The starting design is a 63-residue minibinder set against 5-carboxymethyl-2-hydroxymuconate Delta-isomerase from an unclassified Streptomyces. Every structure and binding outcome described here is computed, not measured.

Target sequence: MPHITIDYSADLDDAFDRRGFAAELHPLVARTISTSAAACKTRLRRVGETLVGEEAADTPLVHITVALMPGRTPEVRALLTESVLALLAEHLKPADGIRVETSVETREIDPSYRKS

Starting binder sequence: MVLALIRSLGWGEEDYYDLFNLYLYYKENPEEYDKKYPGYFSKEEFEALVRAFDEEEERRRRQ

Here is the predicted structure of the unmutated complex.
Amino acid sequence: MPHITIDYSADLDDAFDRRGFAAELHPLVARTISTSAAACKTRLRRVGETLVGEEAADTPLVHITVALMPGRTPEVRALLTESVLALLAEHLKPADGIRVETSVETREIDPSYRKS
Amino acid sequence: MVLALIRSLGWGEEDYYDLFNLYLYYKENPEEYDKKYPGYFSKEEFEALVRAFDEEEERRRRQ
């Protein structure tokens, strides 16, 4: 079930090992929140422009949302977001002096959810 | 039996653990589930899912 969305700045095309990250992401999610890696579905969304802070700086961003079924505790969800952040850092190799702003959240998928 | 029911509900076998976690949450928090999360399945579908997991858990305890 989990639907994972990764929004990443286009400036990270050469700095973000997306394939290596996704290959480790699904097993990490599976063992952390008691799901299966086979159930995880990841979308990589390349964002052409990012504008950050008061000066609208071109700071590269990565934001990850994990949409999951309810029933996990806040503690388990926090462990997941912290673990995904740590894994993401292992797969980002920006140029010296370039800082990438990263963030991860979970959401409970709405009860209207249906699949096929 | 649980897996066959999961497929009949339009889910995949890969969803087993996500549905099992929902079941465990319901067993511990039935009133909260009914208040916040009753829409994932019809009442009849969810009752069938709960019964199937209850039977699976009962068999596991006997072993």

The binder's second helix lies across the target's N-terminus and nearby loops. Its acidic E14 and D15 form salt bridges with target K115, while its D18 pairs with target R72. On either side of this helix, binder loop residues W11 and Y40 rest against target M69 and neighboring residues.

## Variant 1

Q: Binder W11 touches target M1, M69, Y113 and K115, and binder Y17 touches target T35. Compared with the start, do W11Y and Y17L improve binding?

A: Yes, predicted binding improves, and this variant becomes the incumbent, the design on which further mutations are made. The smaller Y11 keeps target M1 and K115, and L17 covers target S34 and T35. Binder L19 now reaches target M1, and binder Y40 reaches target Y113. Less bulk may let the binder settle more closely, though neither mutation is tested alone.

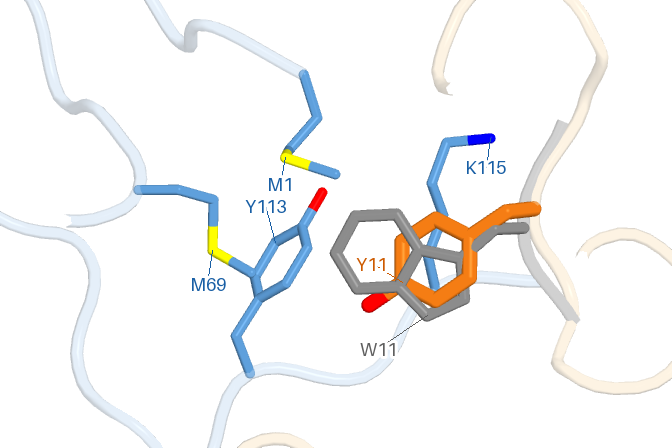
W11Y beside target M1, M69, Y113 and K115, with the old side chain gray, the new one orange and target residues blue. In every panel, a dashed line is a polar contact in that particular model; a bond that most other predictions lack is treated as absent in the text.

## Variant 2

Q: The backbone of binder loop residue G39 hydrogen-bonds to target R114, while binder K35 and K43 have no steady partner. Would K35P, G39P and K43E be an upgrade?

A: No, the prediction is more of a wash, so the incumbent stays. P39 trades the hydrogen bond for contact with target P111, and other gains and losses seem to cancel.

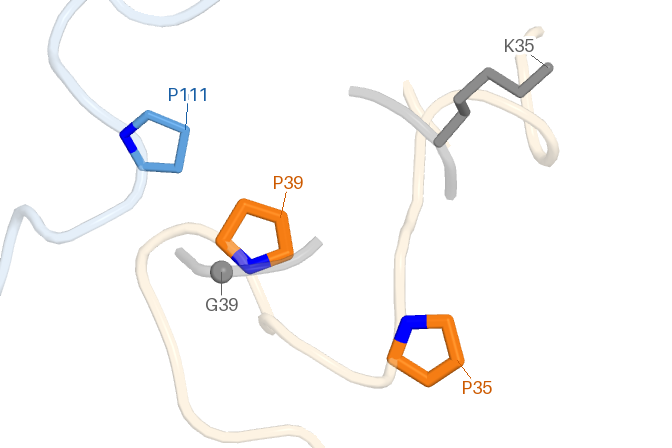
G39P and K35P, shown with target P111.

## Variant 3

Q: Binder Y11 touches target M1 and K115, and binder N21 hydrogen-bonds to the target's S34 backbone. Binder L22 and Y37 meet target P70, with Y37 also bonding to target E108. Might Y11F, N21R, L22F and Y37E weaken binding?

A: Yes, much poorer binding is expected, and the binder cannot be placed reliably. Larger side chains at 21 and 22 may crowd the helix face, but no single cause can be identified.

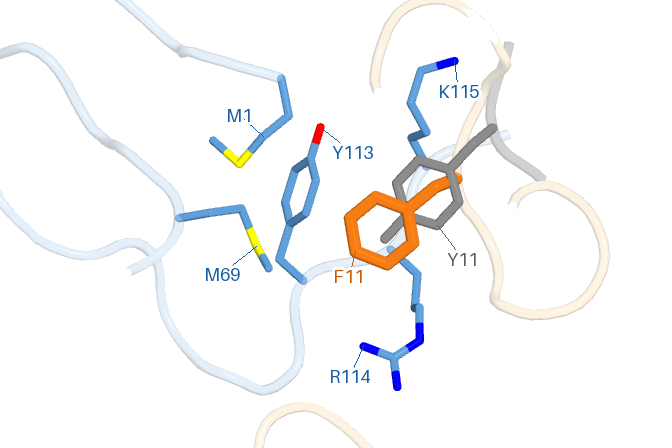
Y11F with target M1, M69, Y113, R114 and K115.

## Variant 4

Q: Binder E14 and D15 pair with target K115, binder L19 touches target M1, and binder Y37 meets target P70 and E108. Should E14L, D15S, L19K and Y37G go into affinity maturation?

A: No; they severely undermine predicted binding, leaving no convincing arrangement. Removing two acids and adding a lysine probably suits this positively charged patch poorly.

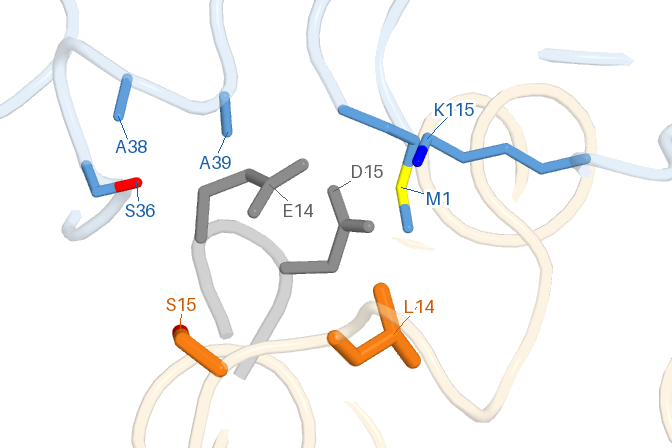
E14L and D15S, laid onto the incumbent's pose, with target M1, S36, A38, A39 and K115.

## Variant 5

Q: Binder Y11 lies against target M1 and K115, while binder E14 contacts target S36, A38, A39 and K115. Do Y11S and E14M improve on the incumbent?

A: No, predicted binding declines sharply, and the binder's position becomes uncertain. Serine lacks the ring's surface and methionine cannot form a salt bridge, so either loss could matter.

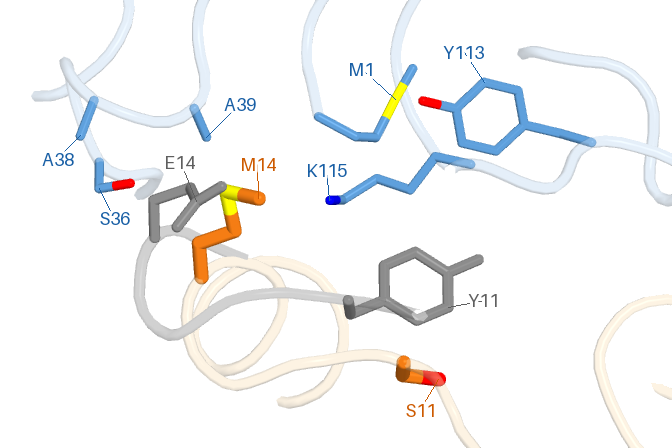
E14M and Y11S with target M1, S36, A38, A39, Y113 and K115.

## Variant 6

Q: Binder Y11 contacts target M1 and K115, and binder L17 covers target S34 and T35. The binder's own M1 and F20 make no lasting contact. Suppose M1D, Y11W, L17D and F20Y go in: is that an upgrade?

A: No, a predicted downgrade. W11 regains target M69 and Y113, but D17 loses target S34, and binder L19 leaves target M1. This resembles the starting interface, suggesting that a larger ring's extra contacts can come at its neighbors' expense.

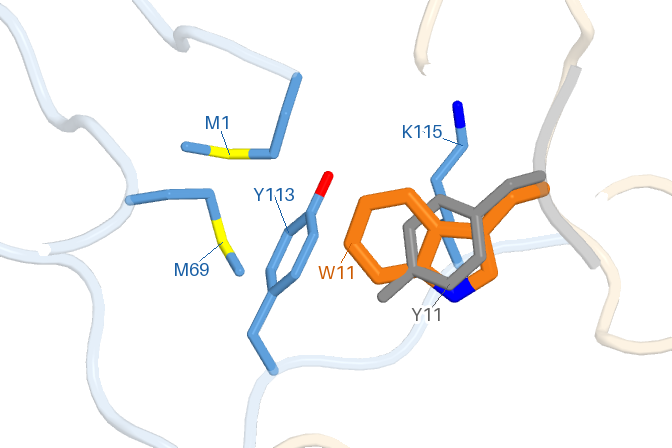
Y11W among target M1, M69, Y113 and K115.

## Variant 7

Q: Binder Y11 and D15 both touch target M1 and K115, with D15 forming a salt bridge to the lysine. Might a variant with Y11W and D15E bind more poorly?

A: Yes, far poorer binding is expected. E15 bridges to target K41 as well as K115, and W11 again reaches target M69 and Y113. However, binder E14 loses its salt bridge, and binder L19 and Y40 lose packing. The two larger side chains may disturb the surrounding fit.

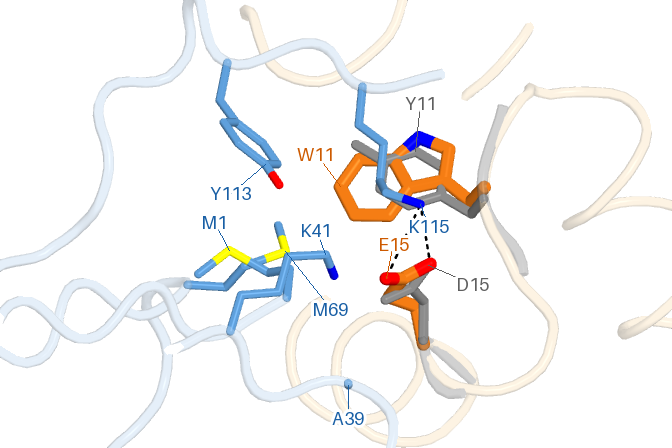
D15E and Y11W with target M1, A39, K41, M69, Y113 and K115.

## Variant 8

Q: Binder D15 pairs with target K115. Binder Y40 nestles among target M69, P70, I109, D110, P111 and Y113, hydrogen-bonding to the I109 backbone. Do D15E and Y40L belong in affinity maturation?

A: No; they seem to undermine modelled binding badly. L40 keeps its backbone hydrogen bonds but packs against only target P70 and P111, and the bond to target I109 disappears. Leucine probably cannot replace tyrosine's reach and hydroxyl. D15E may share the blame, as binder E14 again loses its salt bridge.

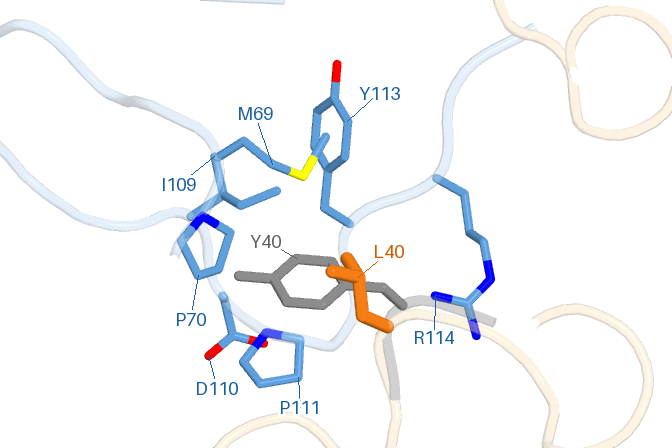
Y40L with target M69, P70, I109, D110, P111, Y113 and R114.

## Variant 9

Q: Binder G10 grazes target K115 and S116, binder L22 touches target P70, and binder Y37 contacts target P70 and E108. Does the version with G10N, L22A and Y37F bind better than the incumbent?

A: No, computed binding declines. N10 remains peripheral, A22 hardly reaches target P70, and F37 has no stable contact. New contacts from binder Y26 to target P70 and binder K36 to target E108 apparently fail to compensate.

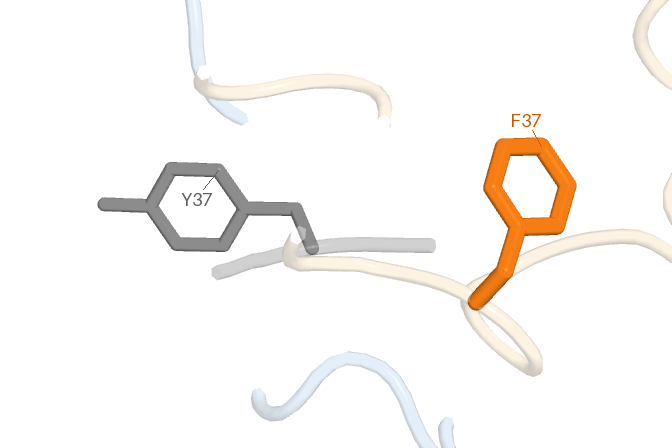
Y37F, with the old binder laid onto the new pose and no target residue close enough to draw.

## Variant 10

Q: Along the helix, binder E14, L17, L22 and Y25 contact target K115, T35, P70 and G71, respectively. Would swapping in E14D, L17V, L22Y and Y25F be an upgrade?

A: No, a large predicted downgrade, with no trustworthy bound structure to explain it. Valine's low helix propensity and the added bulk at 22 are possible causes.

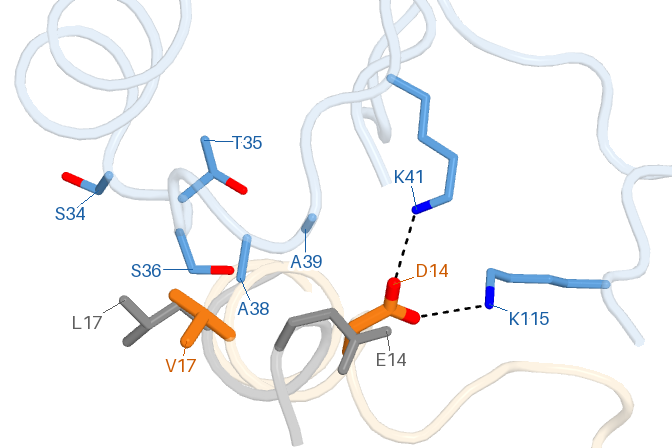
E14D and L17V with target S34, T35, S36, A38, A39, K41 and K115.

## Variant 11

Q: Binder E14 pairs with target K115, and binder Y40 fills the site between target M69 and P111. Might E14F and Y40R make a poorer binder?

A: Yes, much weaker binding is expected, and no dependable pose emerges. Losing an acid near a lysine while putting a charge into a largely nonpolar site plausibly harms both regions.

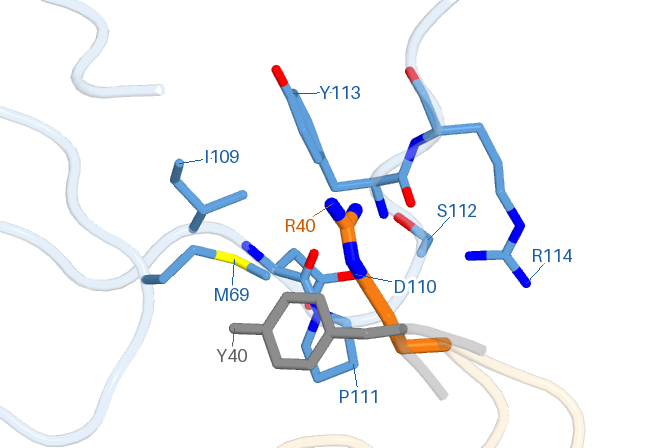
Y40R, laid onto the incumbent's pose, with target M69 and I109 through R114.

## Variant 12

Q: Binder Y11 touches target M1 and K115, binder E14 contacts target S36, A38, A39 and K115, and binder R51 has no steady partner. Should Y11F, E14D and R51E be carried forward?

A: No; they appear to weaken predicted binding. F11 shifts to target M69, Y113 and R114. D14 bridges to target K41 and K115, while binder D15 loses its salt bridge. The shorter acid or the missing hydroxyl may draw this end into a less favorable position.

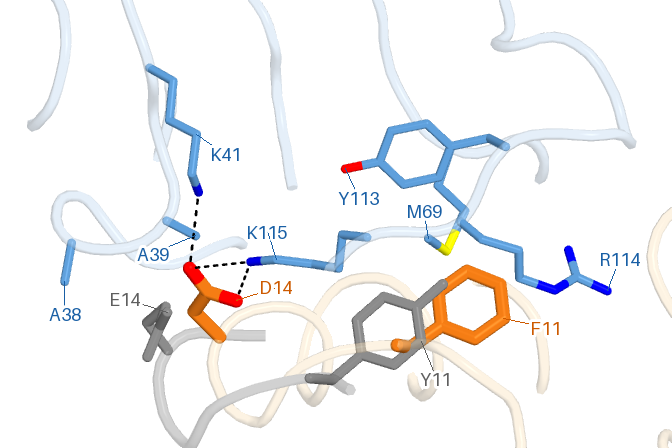
E14D and Y11F with target A38, A39, K41, M69, Y113, R114 and K115.

## Variant 13

Q: Binder N21 bonds to the target's S34 backbone and touches target R72, binder G39 bonds to target R114, and binder M1 has no regular contact. Do M1D, N21V and G39P improve binding?

A: Yes, predicted binding improves, making this the new incumbent. V21 sits against target G71 and R72, and P39 against target P111. Binder L22 gains target M69, and binder Y25 gains target P70. Compact nonpolar packing may outweigh the lost hydrogen bonds and binder E14's lost salt bridge. G39P also appears in the neutral variant 2, which hints at a role for N21V without isolating it.

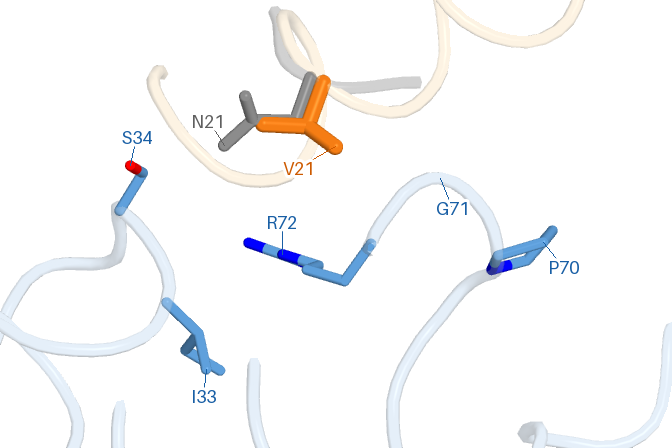
N21V with target I33, S34, P70, G71 and R72.

## Variant 14

Q: Binder E14 now contacts target S36, A38 and A39, binder L19 and L22 cover target M1, M69 and P70, and binder Y40 still bonds to target I109. Would E14D, L19M, L22M and Y40Q be an upgrade?

A: No, a downgrade is predicted. D14 gains salt bridges to target K41 and K115, and M22 keeps leucine's partners. But M19 loses target M1, and Q40 loses target M69, I109 and Y113. The added charge pairs probably do not repay the lost packing.

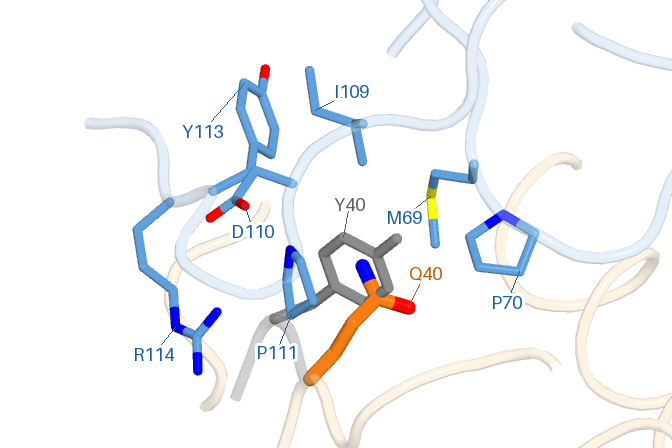
Y40Q with target M69, P70, I109, D110, P111, Y113 and R114.

## Variant 15

Q: Binder D18 hydrogen-bonds to target M1 and T35 and pairs with target R72. Binder L19 touches target M1 and M69, binder Y25 touches target P70 and G71, and the binder's F41 backbone bonds to target R114. Might D18S, L19M, Y25Q and F41V reduce binding?

A: Yes, far poorer binding is expected, with no credible placement. Serine is likely too short, and lacks the charge, to sustain the D18 network, though the other mutations may contribute.

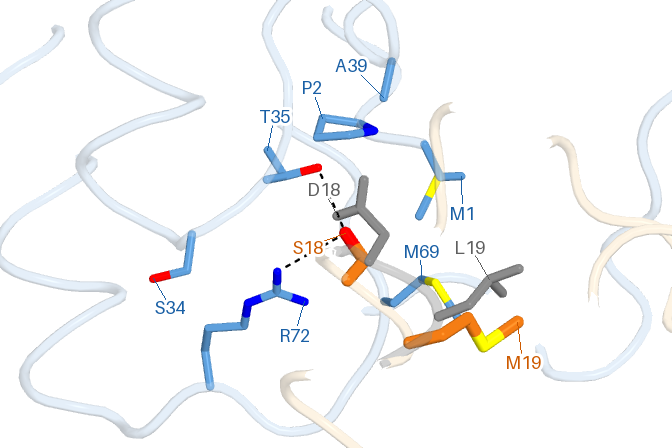
D18S and L19M with target M1, P2, S34, T35, A39, M69 and R72.

## Variant 16

Q: In the incumbent, binder Y37 only brushes target P111 and S112, and binder E32, K35 and K43 make no persistent contact. Should E32Y, K35P, Y37Q and K43E enter affinity maturation?

A: Yes; they seem to boost predicted binding, and all four join the incumbent. None of the new residues steadily touches the target, so contacts do not explain the gain. The loop carrying binder Y40 may be better organized, although K35P and K43E bring no evident benefit in variant 2.

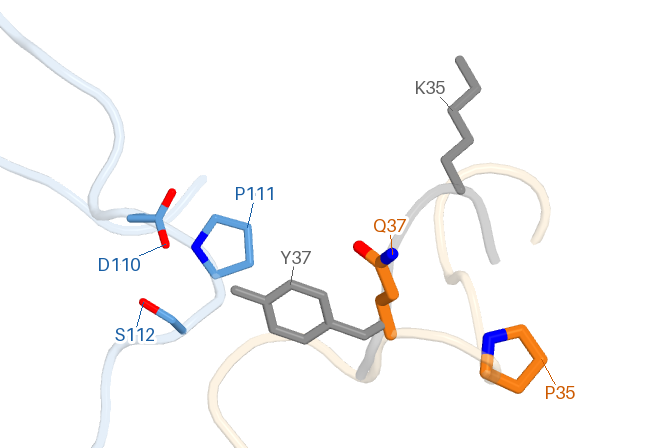
Y37Q and K35P with target D110, P111 and S112.

## Variant 17

Q: Binder V21 rests on target G71 and R72, binder P38 skims target P111 and R114, and binder Y32 and P35 lack steady partners. Do V21F, Y32E, P35K and P38Y improve on the incumbent?

A: No, modelled binding declines. F21 exchanges target G71 for S34, which binder L17 loses, while the mutated loop positions stay peripheral. The ring may crowd its helix neighbor, or removing two prolines may loosen the loop.

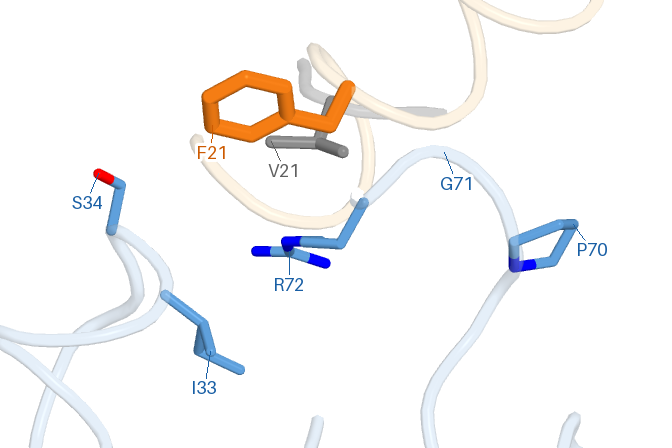
V21F with target I33, S34, P70, G71 and R72.

## The resulting design

Variant 16 is the best overall, with far better predicted binding than the start and a confidently modelled interface. It carries M1D, W11Y, Y17L, N21V, E32Y, K35P, Y37Q, G39P and K43E.

Final binder sequence: DVLALIRSLGYGEEDYLDLFVLYLYYKENPEYYDPKQPPYFSEEEFEALVRAFDEEEERRRRQ

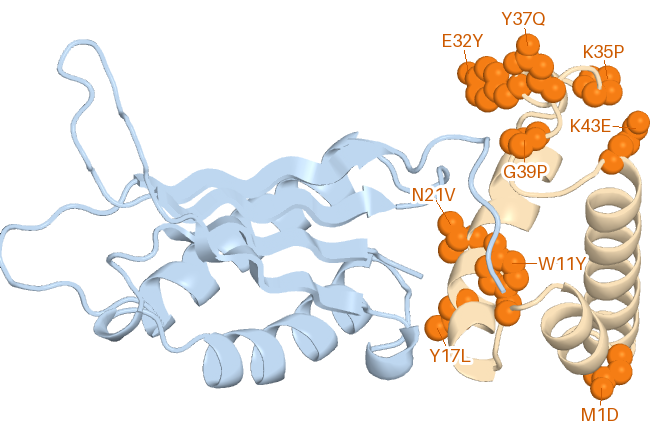
The final complex, with the target pale blue, the binder pale orange and side chains that differ from the start as orange spheres.

## What this target wants

The predictions favor a helix with an acidic center: binder D15 facing target K115, binder D18 linking target M1, T35 and R72, and binder E14 against target S36, A38 and A39. Around it they favor moderate nonpolar side chains, with binder L17, L19, V21 and L22 covering target S34, T35, M1 and the M69 to R72 loop. Tyrosines suit binder positions 11, 25 and especially 40, where the residue fills the site between target M69 and P111 and bonds to the target's I109 backbone, with binder P39 alongside.

Because mutations come in groups, each preference is an inference. The predictions argue against removing or resizing the acids, enlarging binder positions 11, 21 or 22, trimming L22 to alanine, or replacing Y40. They also give no reason to chase an extra salt bridge to target K41 at the cost of the surrounding fit.